# Comparing antibody substitutions against a BolA family regulator

The target is a BolA family transcriptional regulator from Alphaproteobacteria.

Target sequence: MNESTIYKKLNNFFEPEHLQVINDSEKHRGHAGSPNTGNSHFSIVIKSKRLCSINKVASQRLIYNVLKDEMKNSIHALSIKILT

Starting antibody Fv, numbered sequentially along each chain: VH: EVQLVQSGAEVKKPGESLKISCKGSGYNAWEGSIGWVRQMPGKGLEWMGIIIPIFGVSRYSPSFQGQVTISADKSITTAYLQWSSLKASDTAMYYCARLNQTIRKLTIYWGQGTLVTVSS VL: DIVMTQTPLSSPVTLGQPASISCRSSQSPMADDAYLFLSWLQQRPGQPPRLLIYKASTRASGVPDRFSGSGAGTDFTLKISRVEAEDVGVYYCMQTFIYQATFGGGTKVEIK

Computed backbone of the complex, before any changes:
Amino acid sequence: MNESTIYKKLNNFFEPEHLQVINDSEKHRGHAGSPNTGNSHFSIVIKSKRLCSINKVASQRLIYNVLKDEMKNSIHALSIKILT
Amino acid sequence: EVQLVQSGAEVKKPGESLKISCKGSGYNAWEGSIGWVRQMPGKGLEWMGIIIPIFGVSRYSPSFQGQVTISADKSITTAYLQWSSLKASDTAMYYCARLNQTIRKLTIYWGQGTLVTVSS
Amino acid sequence: DIVMTQTPLSSPVTLGQPASISCRSSQSPMADDAYLFLSWLQQRPGQPPRLLIYKASTRASGVPDRFSGSGAGTDFTLKISRVEAEDVGVYYCMQTFIYQATFGGGTKVEIK
């Protein structure tokens, strides 16, 4: 469910050449401080022209801002790999 | 040019193990995700599952969860489909496919297929 | 959990005449955006599948304009305006979303 929301938002904003969104929540179930919601941990691989022209810190901040509602409400951890 | 080359045809007996391969070239390995599709003789296409090699993550169709293992080689763009114990009902053509989907475009590249025959 | 139902199962057509294939999905996983994830494949005898249409109506590279797709929500259609001998094969609708794919049962197009 949250996978589809994340996928849609990132596609709309970045118009990426490549996008993968992976729900890692089962991998992290039972860890200390980890929610057991099934929608808490995600990994993203993204290739986008908007991200190629800015540094990694700015890129991560931009991605977090696009997903701010999800980061506030459900996502506990987000792993990001930006492809160039 | 993107190419997916699958391992050759297999003739096996029930109870034997098998691992077939799909080697990709012509694209960035980090951008690859490889799906597997079964086509039983005279039947339609069935999605089995997919691997995203950069994360080492496999996702399975419910019908195939626990029935097969989808894996990849860490150092190259080769995906594998494997059975620990083949059944006669595993007789089918198996295709690998590379999918790249965004909301603007879908591309799919297909392997040539691997025929697996399981009979006594 | 999505079921894709294709009709007809077989479509024998006279060379040069149109063919129409329907696909209905049991669910619309992204509501009004479901069309973005609906595709059509062609499988000629003895060959791997080939992408014809994606996003319900966009032709893939190298696909002749006699192939057209339409639809939204749960109901989609592939049309071949003038069937040629090379169009013989099985056609599948496919819905792809976040590493899952679902195929229709297939429609065999053949020249009668």

All structures and outcomes here are computed predictions, and none has been tested by experiment.

## VH W30T

VH W30, in CDR-H1, only grazes target H18, Q20 and L83. What does W30T mean for target engagement?

Result: Probably no change in predicted engagement, so the starting design remains the running best. Threonine brushes target V45 and L83, and neither side chain seems to contribute much.

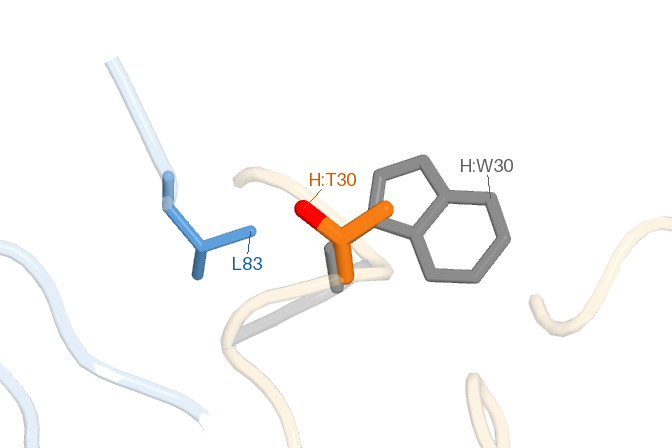
VH W30T is shown near target L83, with the old side chain gray, the new one orange and the target blue. Dashes in these pictures mark polar contacts in a single prediction; some don't hold up in repeat predictions, and the text doesn't count them.

## VL D33Q

VL D33, in CDR-L1, forms a salt bridge with K8 on a target helix. Does D33Q improve binding, or is it a liability?

Result: Neither; it is predicted to be neutral, and D33 stays. Glutamine makes no lasting contact, and VL F37 loses its packing against target Y7. The salt bridge appears dispensable here.

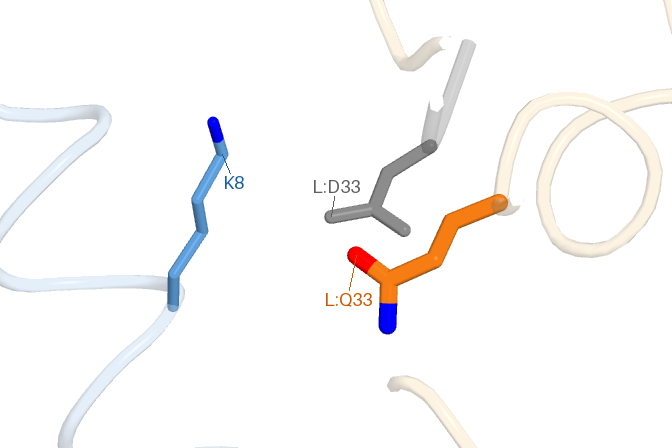
VL D33Q is shown with target K8.

## VH T102N

VH T102, in CDR-H3, rests against P16 in a target loop. What happens to binding if we go with T102N?

Result: Predicted binding gets weaker, so T102 stays. The candidate cannot be placed reliably on the target, which leaves the cause unclear.

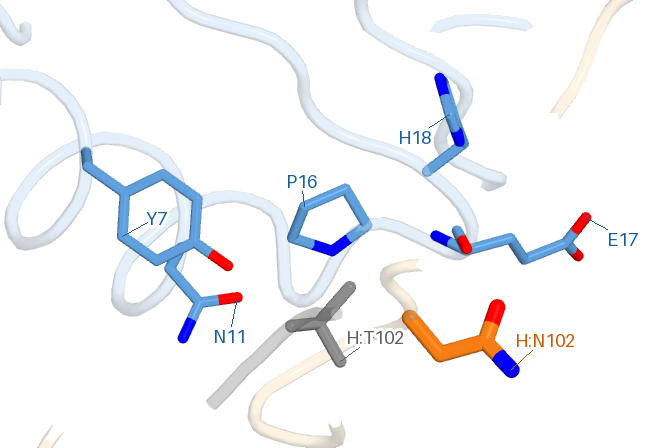
VH T102N appears with target Y7, N11, P16, E17 and H18.

## VL I98L

VL I98, in CDR-L3, lies against the target's helical residues E3, S4 and Y7. How would you rate I98L as a modification?

Result: Most likely beneficial to predicted binding, and L98 joins the running best. Leucine touches the same residues, while contacts lapse between VH R59 and target N23, VL F37 and target Y7, and VL Y99 and target Q20. The contacts do not explain the gain, though leucine, which branches farther from the backbone, may fit the helix better.

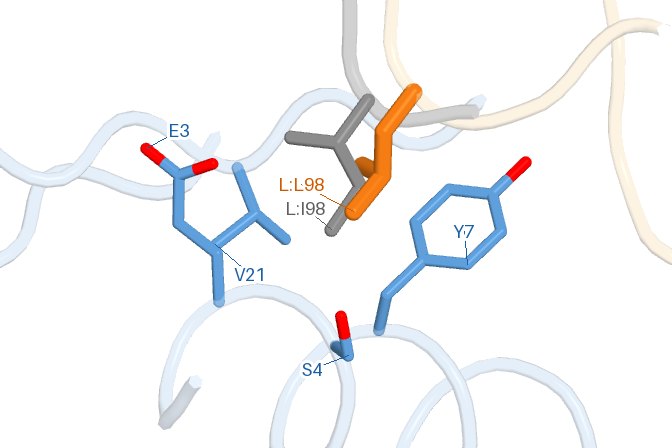
VL I98L is shown with target E3, S4, Y7 and V21.

## VH F55L

VH F55, in CDR-H2, covers I22, S43, I44 and V45 on the target's strands. What consequence would you predict for F55L?

Result: Probably stronger engagement in the model, so L55 is carried forward. Leucine keeps target I22, S43 and V45 and trades I44 for K81. Among other shifts, VH R59 moves its salt bridge from target E3 to D24. A smaller, nonaromatic hydrophobe may settle more easily on these strands.

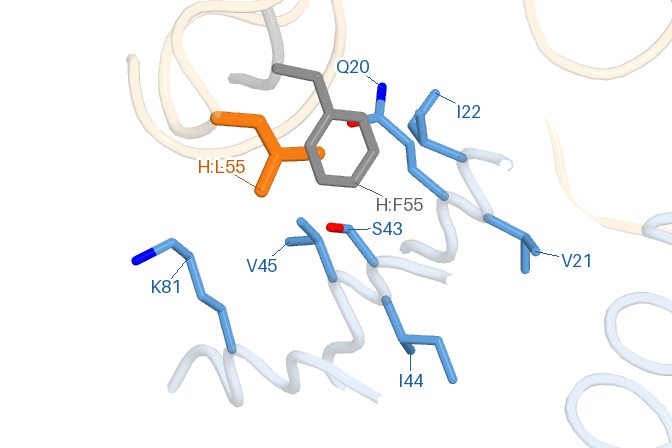
VH F55L appears with target residues including I22, S43, I44, V45 and K81.

## VH T102L

In the running best, VH T102 now leans on target H18. Is T102L an improvement or a liability?

Result: It is predicted to be a large liability and is dropped. No dependable pose emerges. Since polar asparagine and nonpolar leucine both fare worse, the site may need threonine's compact shape.

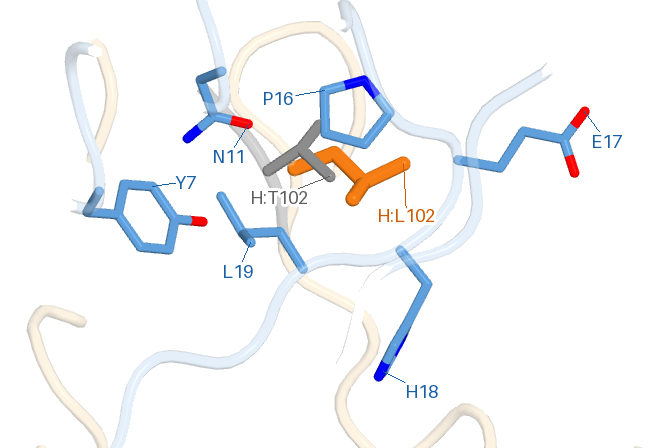
VH T102L is shown with target Y7, N11 and P16 through L19.

## VL L98F

VL L98 currently contacts target E3 and Y7. What happens to binding with L98F?

Result: Modelled binding gets weaker, and L98 stays. Phenylalanine touches target E3 and S4 but loses Y7, while VL M30 loses target K8 and VL F97 loses target S4. The bulky ring may unsettle its neighbors along the helix.

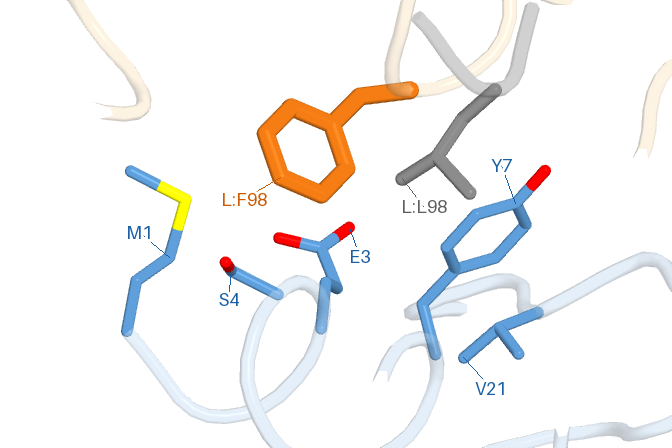
VL L98F appears with target M1, E3, S4, Y7 and V21.

## VH N100K

VH N100, in CDR-H3, hydrogen-bonds to target H18 and the backbone of target E17. How does N100K rate?

Result: Most likely harmful to predicted binding, so N100 stays. Lysine only skims those residues. Its long, charged side chain probably cannot reproduce the short amide's hydrogen-bond geometry.

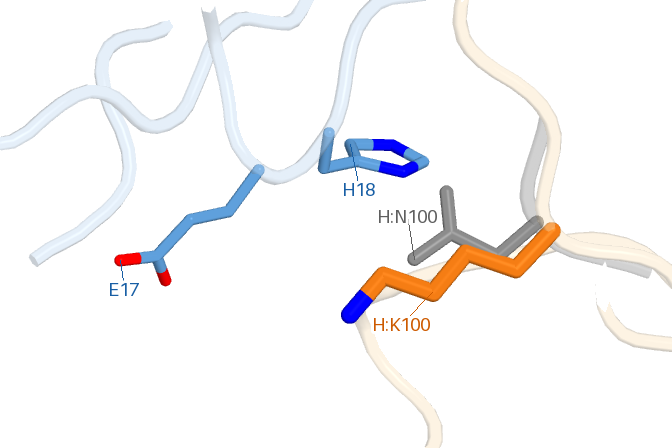
VH N100K is shown with target E17 and H18.

## VL Y99V

VL Y99, in CDR-L3, sits against target I22. What would you expect Y99V to do to engagement?

Result: Probably no change in computed engagement, and Y99 stays. Valine lightly brushes target Q20 and I22, while VH W30 gains packing against target L83. The tyrosine ring seems inessential.

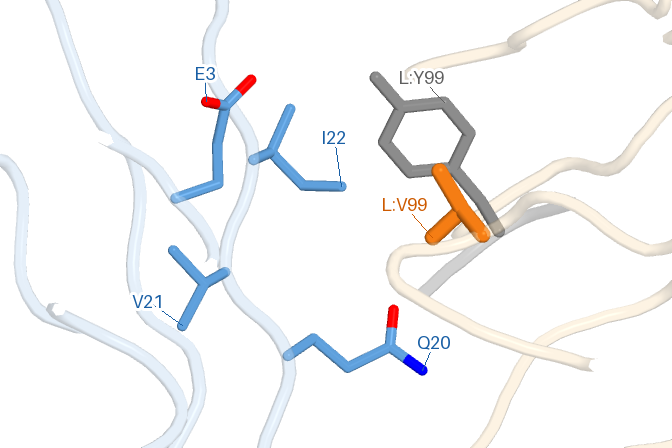
VL Y99V appears with target E3, Q20, V21 and I22.

## VL Y99W

This substitution enlarges the ring that VL Y99 presents to target I22. Does Y99W help binding or hinder it?

Result: Neither; the prediction is neutral, and the running best is unchanged. Tryptophan still meets target I22. Together with valine, it suggests a position tolerant of different sizes.

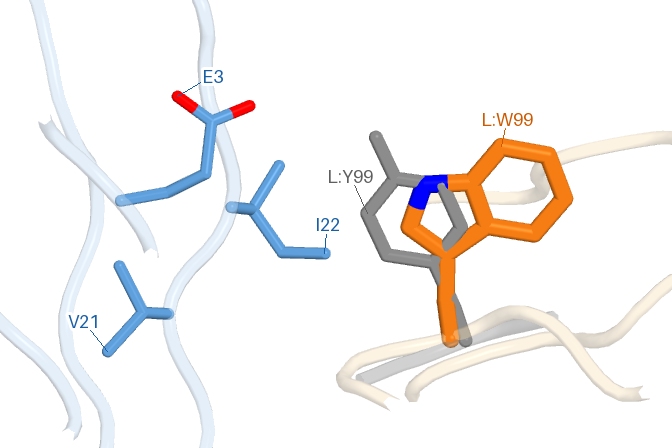
VL Y99W is shown with target E3, V21 and I22.

## VL M30S

VL M30, in CDR-L1, lies alongside target K8. What happens if we go with M30S?

Result: Predicted binding gets far weaker, so serine is not adopted. The pose is too uncertain to read contacts from. One possibility is that a short, uncharged side chain offers target K8 too little.

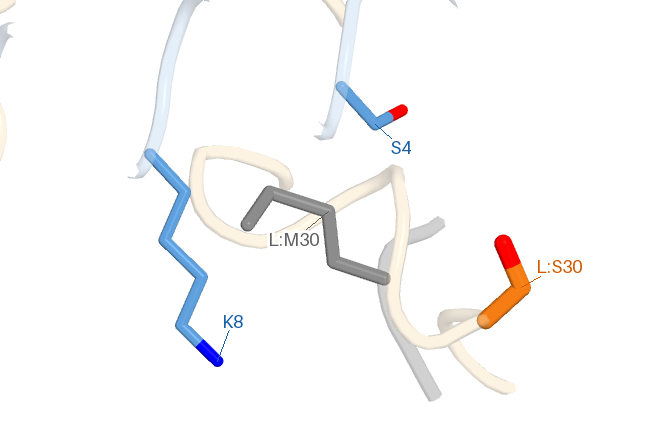
VL M30S is laid onto the earlier design's pose, with target S4 and K8.

## VH R104P

VH R104, in CDR-H3, rests against E15 in a target loop. How would you rate R104P?

Result: Most likely very harmful to modelled binding, and R104 stays. No reliable placement is found. Proline removes the positive charge and the backbone NH and restricts the backbone, so it may distort CDR-H3.

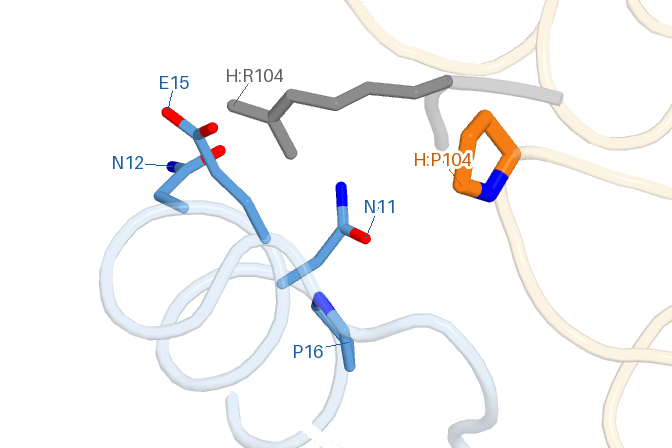
VH R104P appears with target N11, N12, E15 and P16.

## VH N28S

VH N28, in CDR-H1, has no consistent contact with the target. What does N28S mean for engagement?

Result: Probably no change in predicted engagement, so N28 stays. Serine also lacks a stable partner, which may explain the tolerance, although VH E31 gains contact with target L83.

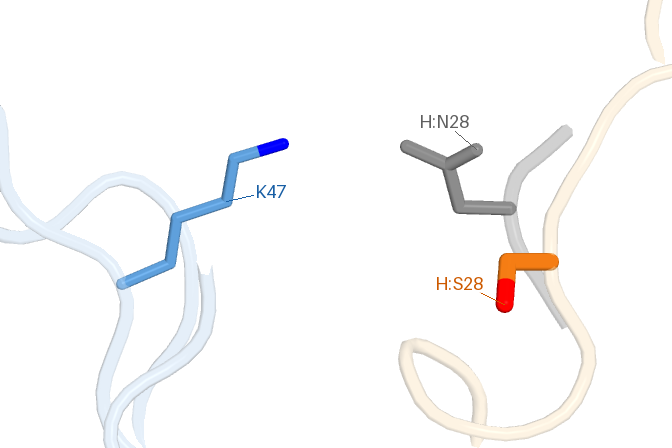
VH N28S is shown with target K47.

## VH W30E

VH W30 now makes only glancing contact with target H18 and L83. Does W30E improve binding, or is it a liability?

Result: It improves predicted binding, and E30 joins the running best. Glutamate settles against target L83, while VH E31 loses packing against target K47. Threonine was neutral in an earlier background, so removing bulk is probably not the whole reason. Glutamate's reach, or its charge near the target's lysines, may help.

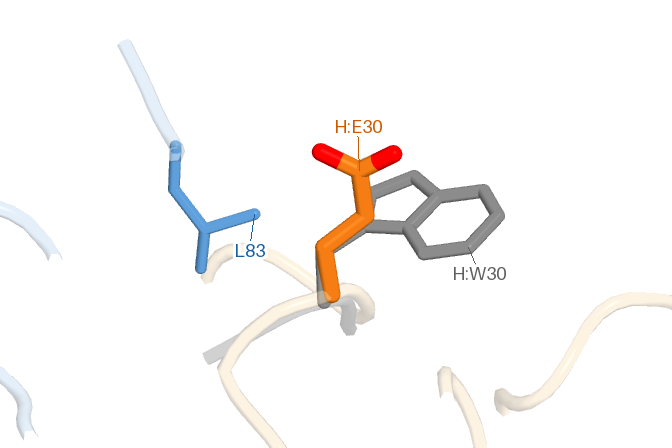
VH W30E appears with target L83.

## VH I52L + VL M30D

VH I52, in CDR-H2, contacts target Q20 and I22, and VL M30 touches target K8. What happens to binding with both substitutions?

Result: It improves in the prediction, and both are carried forward. VH L52 keeps the same partners, and VL D30 forms a salt bridge with target K8, which serine could not offer. VH E30 gains a salt bridge with target K81 and a backbone hydrogen bond to Q20, while VH S33, I54 and L55 give up some contact. The charge pairing plausibly helps, but neither substitution is tested alone, so the credit belongs to the pair.

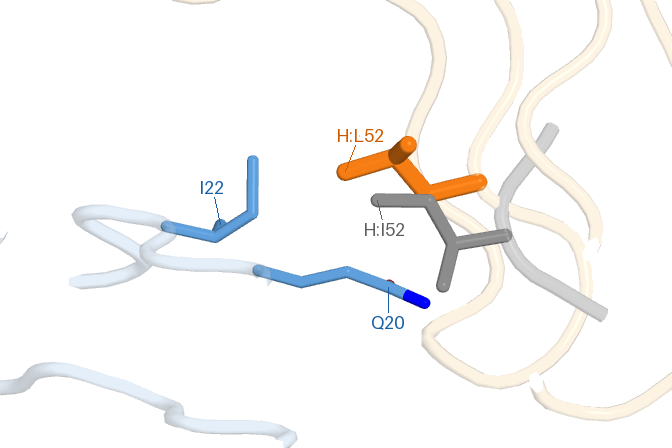
VH I52L is shown with target Q20 and I22.

## VH E31Y + VL L98R

VH E31, in CDR-H1, forms a salt bridge with target K47 and touches H18 and L83. VL L98 lies against target E3, S4 and Y7. How does E31Y + L98R rate?

Result: Most likely very harmful to predicted binding, and neither is kept. VH Y31 touches the same residues but replaces the salt bridge with a hydrogen bond. VL R98 meets target M1 and forms a salt bridge with E3, but both it and VL F97 lose target S4 and Y7. VH E30 also loses its bond to target Q20. Poorer helix packing, the lost K47 charge pair, or both could be responsible.

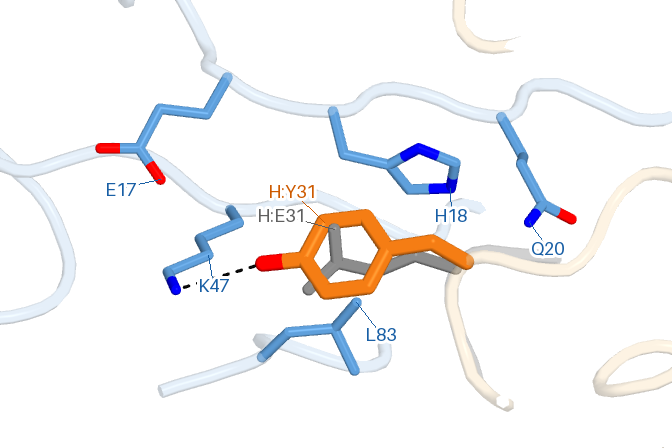
VH E31Y appears with target E17, H18, Q20, K47 and L83.

## VH W30E + I52L + F55L with VL M30D + I98L

The overall best carries these substitutions, and its predicted binding is far better than the starting design's, with a confidently modelled interface.

Its sequence is: VH: EVQLVQSGAEVKKPGESLKISCKGSGYNAEEGSIGWVRQMPGKGLEWMGIILPILGVSRYSPSFQGQVTISADKSITTAYLQWSSLKASDTAMYYCARLNQTIRKLTIYWGQGTLVTVSS VL: DIVMTQTPLSSPVTLGQPASISCRSSQSPDADDAYLFLSWLQQRPGQPPRLLIYKASTRASGVPDRFSGSGAGTDFTLKISRVEAEDVGVYYCMQTFLYQATFGGGTKVEIK

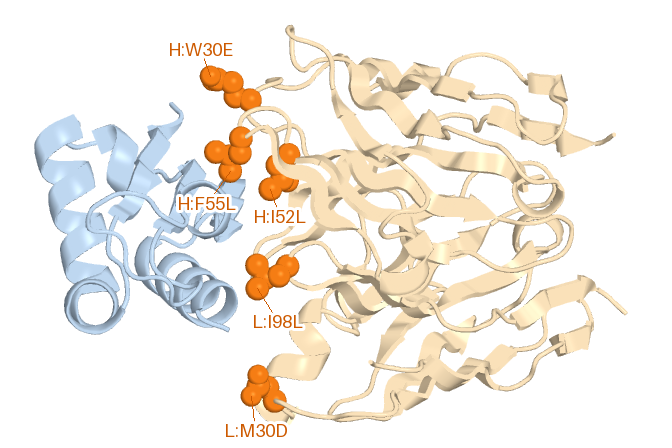
The whole final complex shows the target in pale blue and the binder in pale orange, with side chains that differ from the start as orange spheres.

Along the target helix bearing E3, S4, Y7 and K8, the predictions favor hydrophobic packing from VL F97 and L98, with leucine preferred over isoleucine or phenylalanine at VL 98. VL 30 seems to need a side chain that engages target K8, through packing or through charge.

On the target's strands, they favor aliphatic side chains, as in VH L52, I54, L55 and V57, around target Q20, I22, V45 and K81. Beside these, acidic VH E30 and E31 pair with target K81 and K47.

In CDR-H3, VH Q101 and I103 make backbone hydrogen bonds to target Y7 and N11, and the predictions favor keeping the amide of VH N100, compact T102, and R104. VH 28, VL 33 and VL 99 tolerate the substitutions tried. The changes to avoid, on these predictions, are lysine at VH 100, asparagine or leucine at VH 102, proline at VH 104, serine at VL 30, phenylalanine at VL 98, and the combination VH E31Y + VL L98R.